# Interface mutations in a nanobody designed against UPF0342 protein HMPREF9708_00209

The target is UPF0342 protein HMPREF9708_00209 from Aerococcaceae.

Target sequence: MTNINIYDTAHQLERDLRQLPAFQNLKEALEAIQQDAEAKELYEAFQQATQKLQFSQEEPSEKMMEDLQALYGKVTENPILKKLMENEQQLSLMMEEINQIIAKPLQEIYQMPSN

Starting nanobody, numbered sequentially along the chain: DVQLVESGGGLVQPGGSLRLSCAASGRVWIIQSTGWFRQAPGKEREFIGAIIPITGYEYYALSEKGRFTISRDNSKNTLYLQMNSLRPEDTAVYYCAASRRFFGAGPSSYDYWGQGTLVTVSS

Co-folded model of the target and the binder:
Amino acid sequence: MTNINIYDTAHQLERDLRQLPAFQNLKEALEAIQQDAEAKELYEAFQQATQKLQFSQEEPSEKMMEDLQALYGKVTENPILKKLMENEQQLSLMMEEINQIIAKPLQEIYQMPSN
Amino acid sequence: DVQLVESGGGLVQPGGSLRLSCAASGRVWIIQSTGWFRQAPGKEREFIGAIIPITGYEYYALSEKGRFTISRDNSKNTLYLQMNSLRPEDTAVYYCAASRRFFGAGPSSYDYWGQGTLVTVSS
């Protein structure tokens, strides 16, 4: 332990993440979308709708919100897109657990009483 | 610009129930997910669960055992956390948070935060 390079450790974590089943499942789900015309069309429409919504300065009309809800419903019901969303959720939860492990040493220091 | 305001915290006895509210205002249509965190004294903020407002899809932390339920009302601007069978270890400040990302489990995934509401579970 006389020559610790924390960035070498961080890069090892990156390599391990790339090999995890959760990461591979996400890649496979994205590839499956490209090979299914219906899923690809829905995914692109979902991305465009989400982006348009995020840049809108005005509240969407009631009709526009109904159309968005129907679109998002189709996305969550499409088997390929549903699997993508499930994989994204699983990976997000895993990444948060890793972040908490990394943050723990500093959090322990700041819990010490001030004198 | 999204503002979140929690309410409904307070003192409750073990085994009791409490429902927290989170009122959202501003450009609420940019929010992709909204959820609840809690922070007990001396601990990190802990993810409880979230909901995708436009579809009603709910997801919860892996450690959650079904005592807590996230919902929203028909106005689409108020998020709820129903807490049942409360225990002393549930004592914490509870935060409502909102994200422009579709899924997120950590504080870094959330763009907007409320001020928090205290829940104390004690006899």
């Amino acid at each position: 332990m006389t020559n610790i390079n924390i960035y070498d450790t961080a890069h090892q974590l990156e390599r391990d993440l790339r090999q995890l089943p959760a990461f591979q499942n996400l890649k496979e789900a994205l590839e499956a979308i490209q090979q299914d015309a219906e899923a690809k069309e829905l995914y692109e429409a979902f991305q465009q709708a989400t982006q348009k919504l995020q840049f809108s300065q005005e509240e969407p009309s009631e009709k526009m919100m109904e159309d968005l809800q129907a679109l998002y419903g189709k996305v969550t019901e499409n088997p390929i897109l549903k699997k993508l969303m499930e994989n994204e959720q699983q990976l997000s939860l895993m990444m948060e657990e890793i972040n908490q492990i990394i943050a723990k040493p500093l959090q322990e220091i700041y819990q010490m009483p001030s004198n | 610009d999204v503002q979140l305001v929690e309410s409904g915290g307070g003192l409750v006895q073990p085994g009791g129930s409490l429902r927290l509210s989170c009122a959202a205002s501003g450009r609420v249509w940019i929010i992709q997910s909204t959820g609840w965190f809690r922070q007990a004294p001396g601990k990190e903020r802990e993810f409880i669960g979230a909901i995708i407002p436009i579809t009603g899809y709910e997801y919860y932390a892996l450690s959650e055992k079904g005592r807590f339920t996230i919902s929203r009302d028909n106005s689409k601007n108020t998020l709820y956390l129903q807490m049942n069978s409360l225990r002393p270890e549930d004592t914490a400040v509870y935060y409502c948070a909102a994200s422009r990302r579709f899924f997120g489990a950590g504080p870094s995934s959330y763009d907007y935060w409320g001020q928090g509401t205290l829940v104390t579970v004690s006899s």

All structures and outcomes described here are computed predictions that have not been verified by measurement.

## The CDR loops at target Gln54, Ser56, Gln89 and Glu96

Round 1 makes Arg27Leu in CDR1 of the starting design, where the arginine hydrogen-bonds to the backbone of target Ser56. The mutation is predicted to be unfavorable to binding, and the starting design remains the running best. The variant cannot be placed reliably on the target. A likely reason is that a leucine side chain has no hydrogen-bond donor to offer the target's loop.

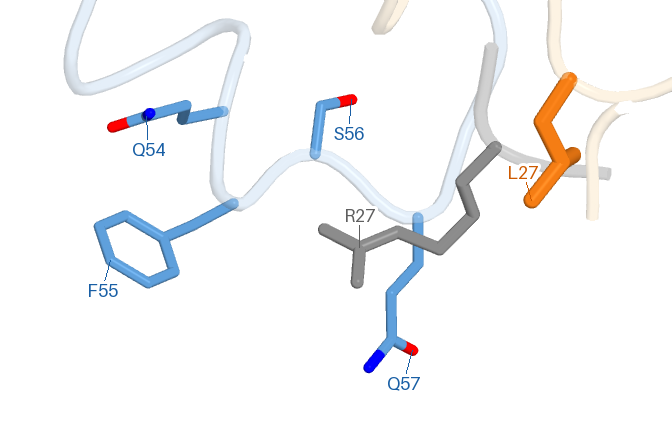
Arg27Leu beside target Gln54 to Gln57, with the old side chain in gray, the new one in orange and target residues in blue. In every panel, a dashed line is a polar contact in that particular model; the text follows the consensus of the predictions, so the two can differ.

Round 2 tests Gly106Ser in CDR3, at a glycine that only grazes target Glu96. The computed verdict is beneficial, and the variant becomes the running best. Ser106 hydrogen-bonds to Glu96, and binder Phe103 gains a backbone hydrogen bond to target Ser92. The small hydroxyl suits a carboxylate partner, and replacing a flexible glycine may also steady the loop.

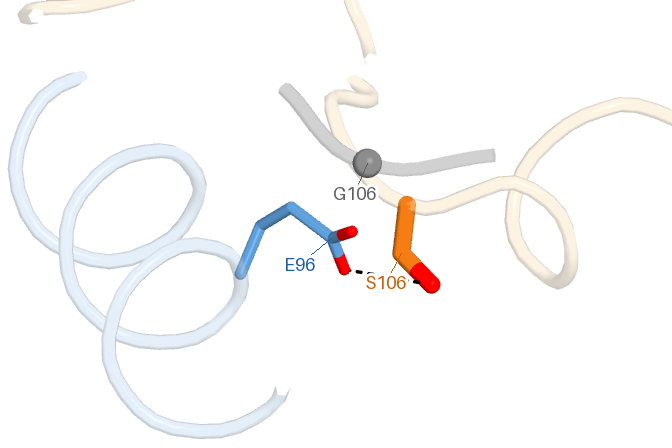
Gly106Ser beside target Glu96.

Round 3 introduces Tyr57Phe in CDR2, where the tyrosine hydrogen-bonds to target Gln89. Predicted affinity decreases relative to the running best, so the tyrosine stays. Phe57 rests against Gln89 without the hydrogen bond, and the bond between binder Ser106 and target Glu96 also disappears. Since only a hydroxyl is removed, this position probably benefits from a polar group.

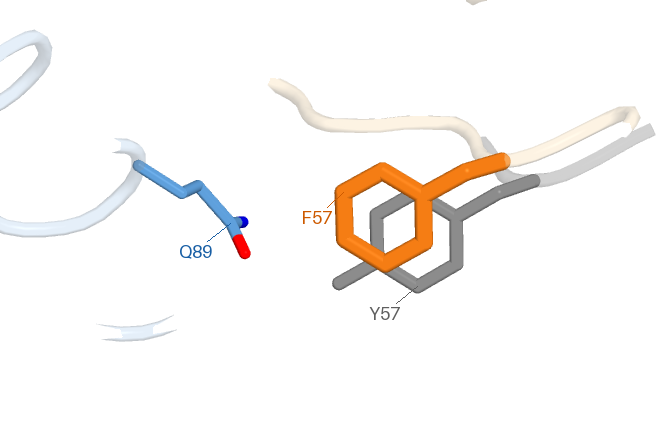
Tyr57Phe beside target Gln89.

Round 4 makes Ile30Leu in CDR1, where the isoleucine lies against target Gln54 and forms a backbone hydrogen bond to it. The prediction classes the mutant as affinity-reducing, and it is dropped. Leu30 keeps both contacts, but binder Arg27 loses its hydrogen bonds to the backbone of target Gln54 and Ser56. Moving the side-chain branch may shift CDR1 enough to break these bonds without supplying replacements.

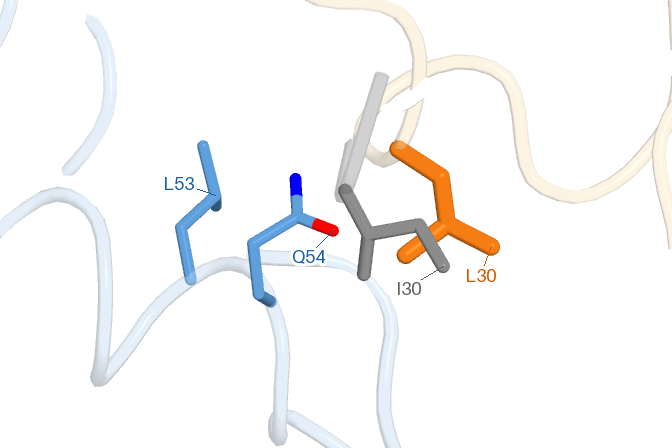
Ile30Leu with target Leu53 and Gln54.

## Aromatic contacts and the target's loop

Round 5 combines Trp29Arg + Ile54Tyr + Phe103His, one in each CDR. Binder Trp29 lies against target Leu53, Glu58, Glu59 and Pro60 and hydrogen-bonds to the Ser56 backbone. Binder Ile54 meets target Leu68, Gln69 and Tyr72, while binder Phe103 meets target Met85 and Gln89. These two also form backbone hydrogen bonds to target Gln69 and Ser92, respectively.

In the running best, the combination seems strongly unfavorable to modelled binding, and it is discarded. No dependable complex emerges. Changing the size or polarity of three hydrophobic side chains plausibly disrupts packing, but their effects cannot be separated.

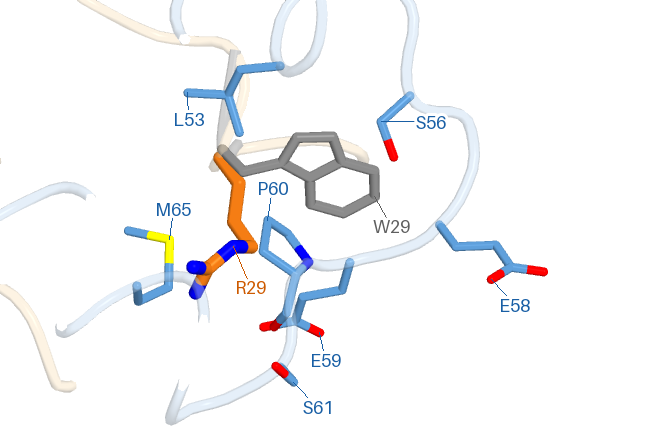
Trp29Arg, superimposed on the earlier design's pose, with target Leu53, Ser56 and Glu58 to Pro60.

Round 6 tests Tyr59Leu in CDR2, where the tyrosine rests against target Gln89. The computed verdict is strongly detrimental, and Tyr59 is retained. The variant's position on the target is uncertain. Leucine lacks both the flat ring and the hydroxyl, either of which may matter beside a glutamine.

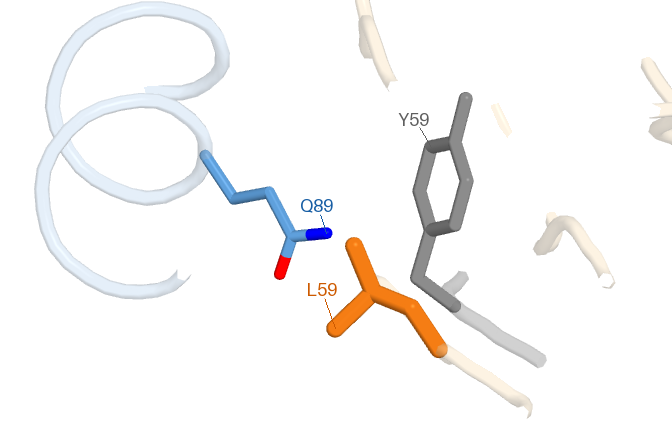
Tyr59Leu beside target Gln89.

Round 7 makes Arg27Ile, at an arginine that now hydrogen-bonds to the backbone of both target Gln54 and Ser56. Predicted affinity falls sharply, leaving the running best unchanged. As with leucine, no reliable binding geometry is found. The two results suggest that an aliphatic side chain cannot replace arginine's long, polar reach.

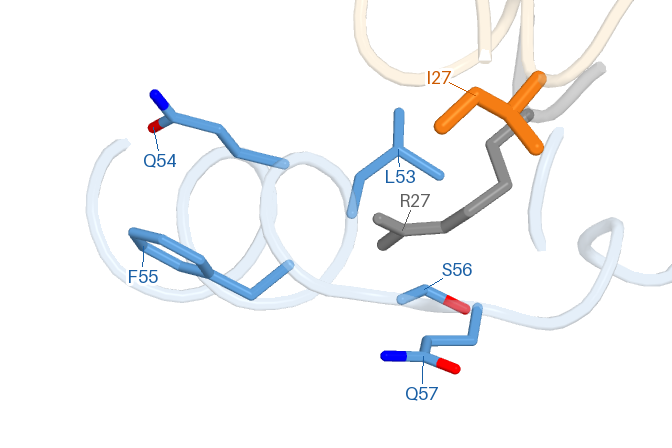
Arg27Ile with target Leu53 to Gln57.

## CDR3 and the neighboring loops

Round 8 introduces Gly104Ala in CDR3, at a glycine in marginal contact with target Ser92. The mutant is predicted to be affinity-enhancing and becomes the running best. Ala104 has no persistent target contact, and binder Ser106 loses its hydrogen bond to target Glu96, so the contacts do not explain the gain. Alanine may restrict the loop's flexibility, and the Glu96 bond appears dispensable.

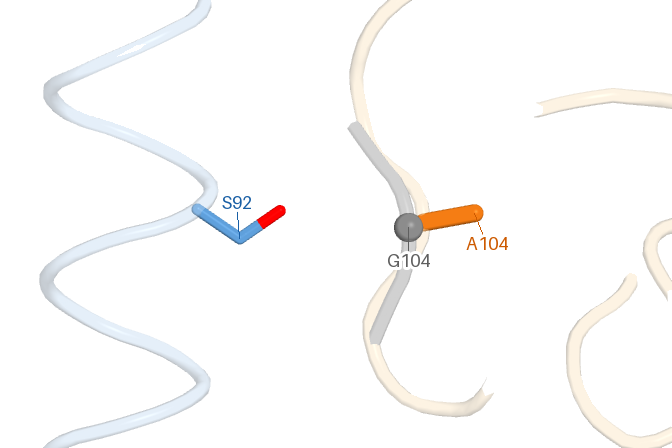
Gly104Ala beside target Ser92.

Round 9 combines Ile30Ser + Thr55Gly + Tyr57Glu. Binder Ile30 has its packing and backbone bond with target Gln54. In CDR2, Thr55 lies against target Tyr72, and Tyr57 both touches and hydrogen-bonds to target Gln89. The set appears favorable to predicted binding, and all three mutations are carried forward.

Ser30 and Gly55 keep only faint contact with their partners, whereas Glu57 switches to target Tyr72, packing against it and forming a hydrogen bond. Binder Phe102 also gains contact with target Thr50. A carboxylate is a good acceptor for a tyrosine hydroxyl, which may contribute, but no single mutation can be credited.

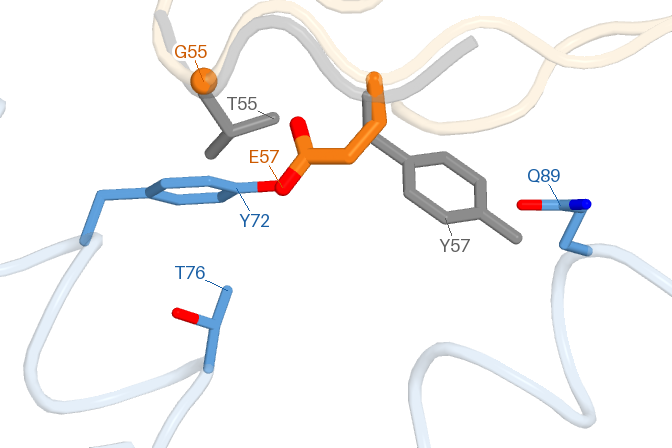
Tyr57Glu + Thr55Gly with target Tyr72, Thr76 and Gln89.

Round 10 tests Trp29Phe + Arg100Asn + Ser106Lys. Binder Trp29 covers target Leu53 and Glu58 to Pro60 and bonds to the Ser56 backbone. In CDR3, Arg100 makes a backbone hydrogen bond to target Gln54, and Ser106 skims target Glu96 and Asn99. The prediction finds the variant highly detrimental, and it is set aside. Its contacts cannot be assigned with confidence. Phenylalanine lacks tryptophan's ring NH and some of its surface, a possible cause, although the other two mutations may also contribute.

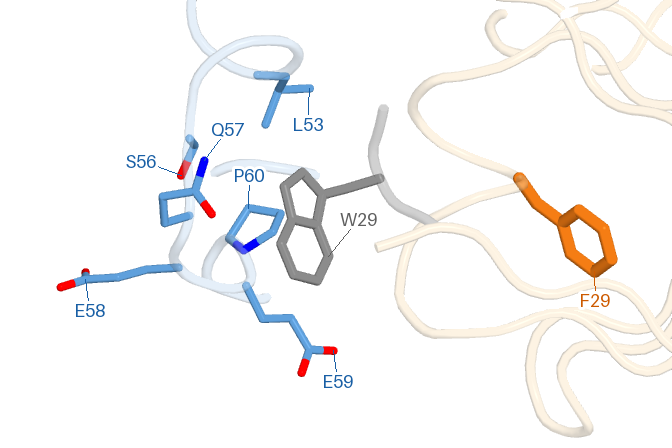
Trp29Phe, superimposed on the earlier design's pose, with target Leu53 and Ser56 to Pro60.

## Around target Tyr72 and Gln54

Round 11 makes Ile52Leu in CDR2, where the isoleucine only brushes target Tyr72. Predicted affinity is roughly maintained, and the running best keeps Ile52. Leu52 is just as peripheral, while binder Ile54 trades contact with target Gln69 for target Phe46. A lightly engaged position probably tolerates another aliphatic side chain of the same size.

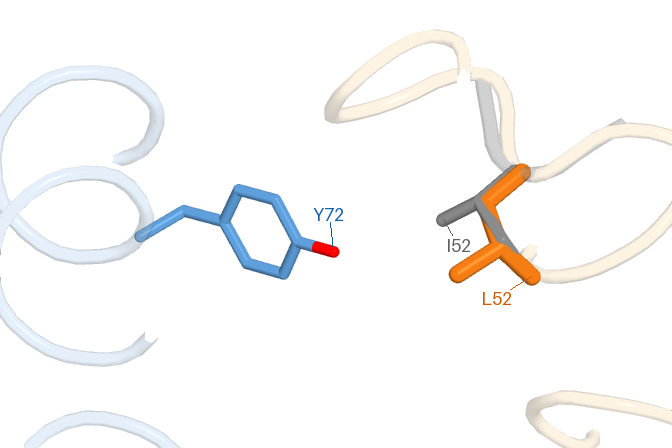
Ile52Leu beside target Tyr72.

Round 12 introduces Ser30Tyr in CDR1, at a serine in slight contact with target Gln54. The mutant is computed to be about affinity-neutral and is not adopted. Tyr30 lies against Gln54, forms a backbone hydrogen bond to it and bonds to the backbone of target Ser56. Binder Arg27 loses its bonds to both residues and rests against target Gln57. Unlike Leu30, the tyrosine adds contacts that may offset what the arginine gives up.

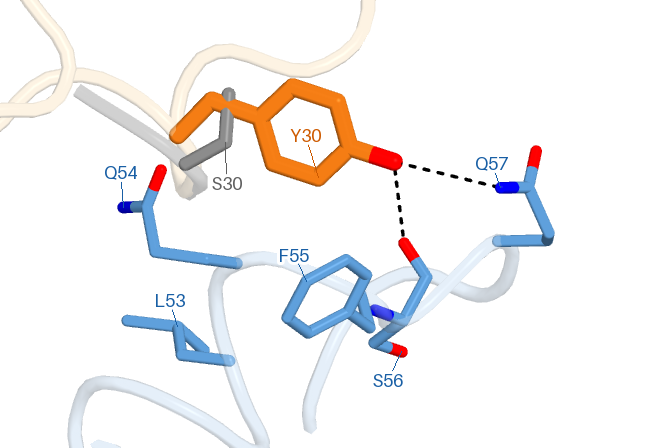
Ser30Tyr with target Leu53 to Gln57.

Round 13 tests Glu57Asp, shortening the CDR2 side chain that touches and hydrogen-bonds to target Tyr72. The change seems inconsequential for predicted binding, and Glu57 stays. Asp57 preserves both interactions, and binder Ile52 now packs against Tyr72 too. The carboxylate appears to matter more than the length of the side chain carrying it.

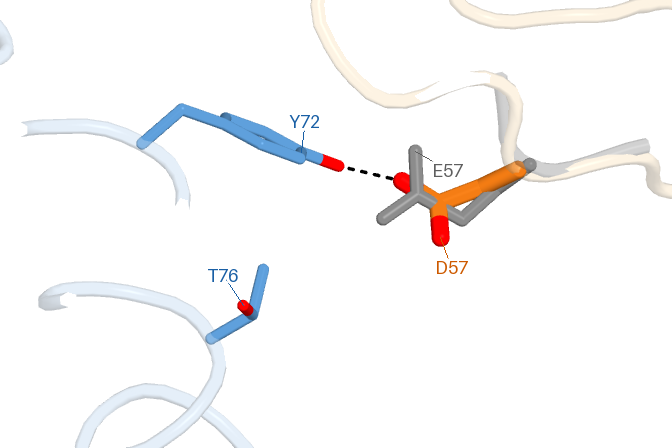
Glu57Asp with target Tyr72 and Thr76.

## CDR2 and CDR3 across the target's helices

Round 14 combines Ile52Trp + Phe102Met + Phe103Gln. Binder Ile52 grazes target Tyr72, and binder Phe102 sits against target Phe46 and Thr50. Binder Phe103 contacts target Met85 and Gln89, with a backbone bond to Ser92. The computed verdict is detrimental, and the running best stands.

Trp52 reaches target Phe46 and Tyr72, while Met102 keeps only Phe46. Gln103 retains the Gln89 and Ser92 contacts but exchanges packing against Met85 for a hydrogen bond to its backbone. Binder Ile54 trades target Tyr72 for Met65, and binder Ala105 loses its packing against target Ser92. The new contacts may not compensate for two phenyl rings on largely nonpolar patches, though the bulky tryptophan could also be responsible.

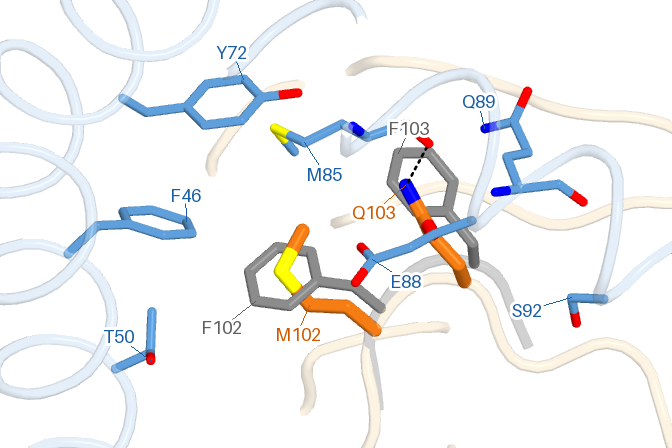
Phe102Met + Phe103Gln with target Phe46, Thr50, Met85, Gln89 and Ser92.

Round 15 makes Thr34Met + Glu57Ile + Arg100Lys. Thr34 in CDR1 has no lasting target contact, binder Glu57 packs and bonds with target Tyr72, and binder Arg100 has its backbone bond to target Gln54. Expected affinity drops far below that of the running best, and none of the mutations is kept. The complex is too uncertain to interpret. Losing the polar group at position 57 would fit the Tyr57Phe result, but that effect is not isolated here.

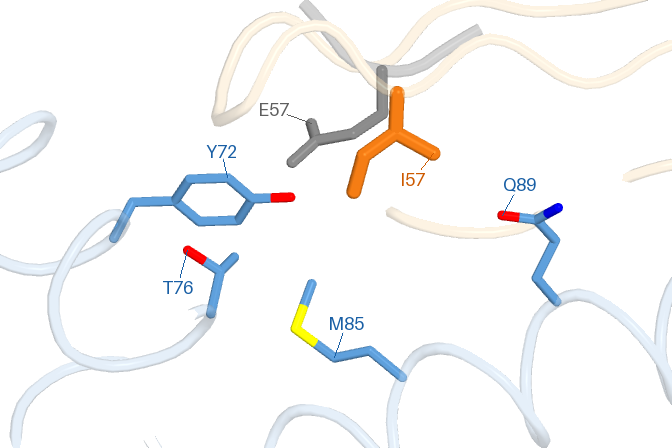
Glu57Ile, superimposed on the earlier design's pose, with target Tyr72, Thr76, Met85 and Gln89.

Round 16 tests Ile52Phe + Ile54Val + Pro107Leu. Binder Ile54 lies against target Leu68, Gln69 and Tyr72, while binder Ile52 and Pro107 only skim target Tyr72 and Glu96, respectively. The prediction classes the mutant as strongly affinity-reducing, and it is discarded. No trustworthy placement is obtained, so contacts offer no explanation. Altered CDR2 packing and a looser CDR3 without its proline are both possible causes.

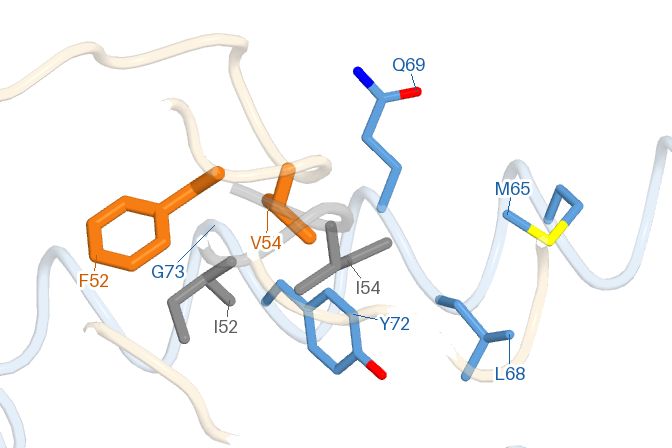
Ile52Phe + Ile54Val with target Met65, Leu68, Gln69 and Tyr72.

Round 17 introduces Tyr59Lys, replacing the CDR2 ring that rests on target Gln89. The mutation looks very unfavorable to predicted binding, and the tyrosine remains. Lys59 hardly reaches Gln89, and binder Phe103 shifts from target Met85 to Leu93, losing its bond to Ser92. Framework Glu44 loses target Gln107, although binder Ser30 and Ala105 gain packing with target Gln54 and Glu96, respectively. These scattered changes suggest that Tyr59 helps set the orientation of the whole binder.

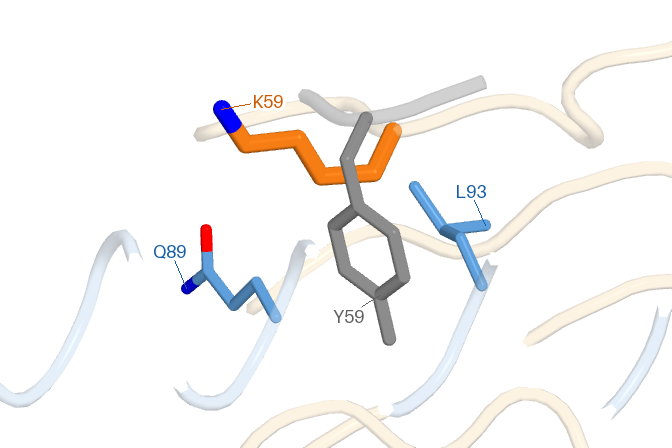
Tyr59Lys with target Gln89 and Leu93.

Round 18 combines Ser30Thr + Tyr59His + Ser106Arg. Binder Tyr59 rests on target Gln89, while Ser30 lightly touches target Gln54 and binder Ser106 skims target Glu96 and Asn99. The computed verdict is strongly detrimental, and the running best is unchanged.

Thr30 gains packing and a backbone bond with Gln54, His59 still meets Gln89, and Arg106 lies along target Met95 and Glu96. Binder Phe103 adds contact with target Glu88, and binder Ala105 adds a backbone bond to target Ser92. These contacts do not explain the decline. Loss of Tyr59 fits the leucine and lysine results, but cannot be singled out.

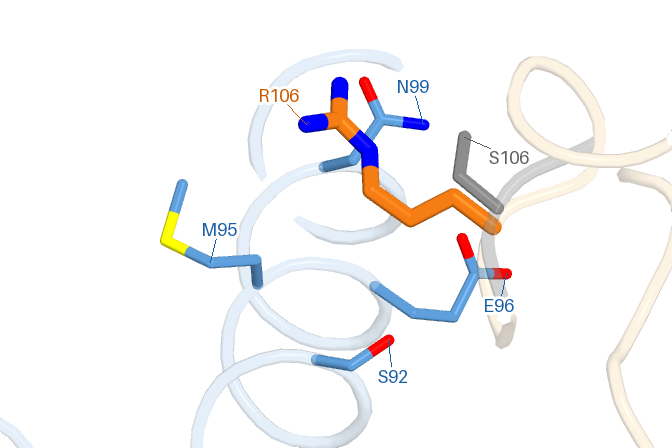
Ser106Arg with target Ser92, Met95, Glu96 and Asn99.

## The interface as a whole

The overall best design comes from round 9 and carries Ile30Ser + Thr55Gly + Tyr57Glu + Gly104Ala + Gly106Ser. It is predicted to bind far better than the starting design, with a confidently modelled interface.

Final sequence: DVQLVESGGGLVQPGGSLRLSCAASGRVWSIQSTGWFRQAPGKEREFIGAIIPIGGEEYYALSEKGRFTISRDNSKNTLYLQMNSLRPEDTAVYYCAASRRFFAASPSSYDYWGQGTLVTVSS

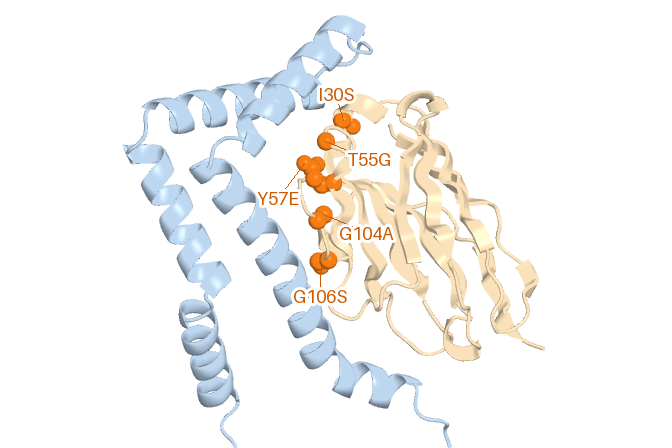
The final complex, with the target in pale blue, the binder in pale orange and side chains that differ from the start as orange spheres.

At the target's Ser56 loop, the predictions favor hydrogen-bond donors in CDR1: the long side chain of Arg27 and the broad ring of Trp29. Around target Tyr72, they favor a CDR2 with aliphatic Ile54 and a hydrogen-bonding residue at position 57, where glutamate and aspartate perform alike. Binder Tyr59 is preferred against target Gln89.

In CDR3, the favored design sets Phe102 against target Phe46 and Phe103 against target Met85, with alanine and serine replacing glycine at binder positions 104 and 106. Binder Arg100 adds a backbone bond to target Gln54, and binder Ala105 covers target Ser92 and Leu93. Framework Gly42, Glu44, Arg45, Phe47 and Leu62, all untested, extend the interface along the target from Leu93 to Gln111.

The predictions disfavor aliphatic residues at binder position 27, replacement of Tyr59, a nonpolar residue at 57, and changes at 30 that break the Arg27 bonds without compensation. They also caution against altering binder Trp29, Ile54, Arg100, Phe102 and Phe103, although that evidence comes only from combined mutations. Additional contacts alone are no guarantee of better predicted binding.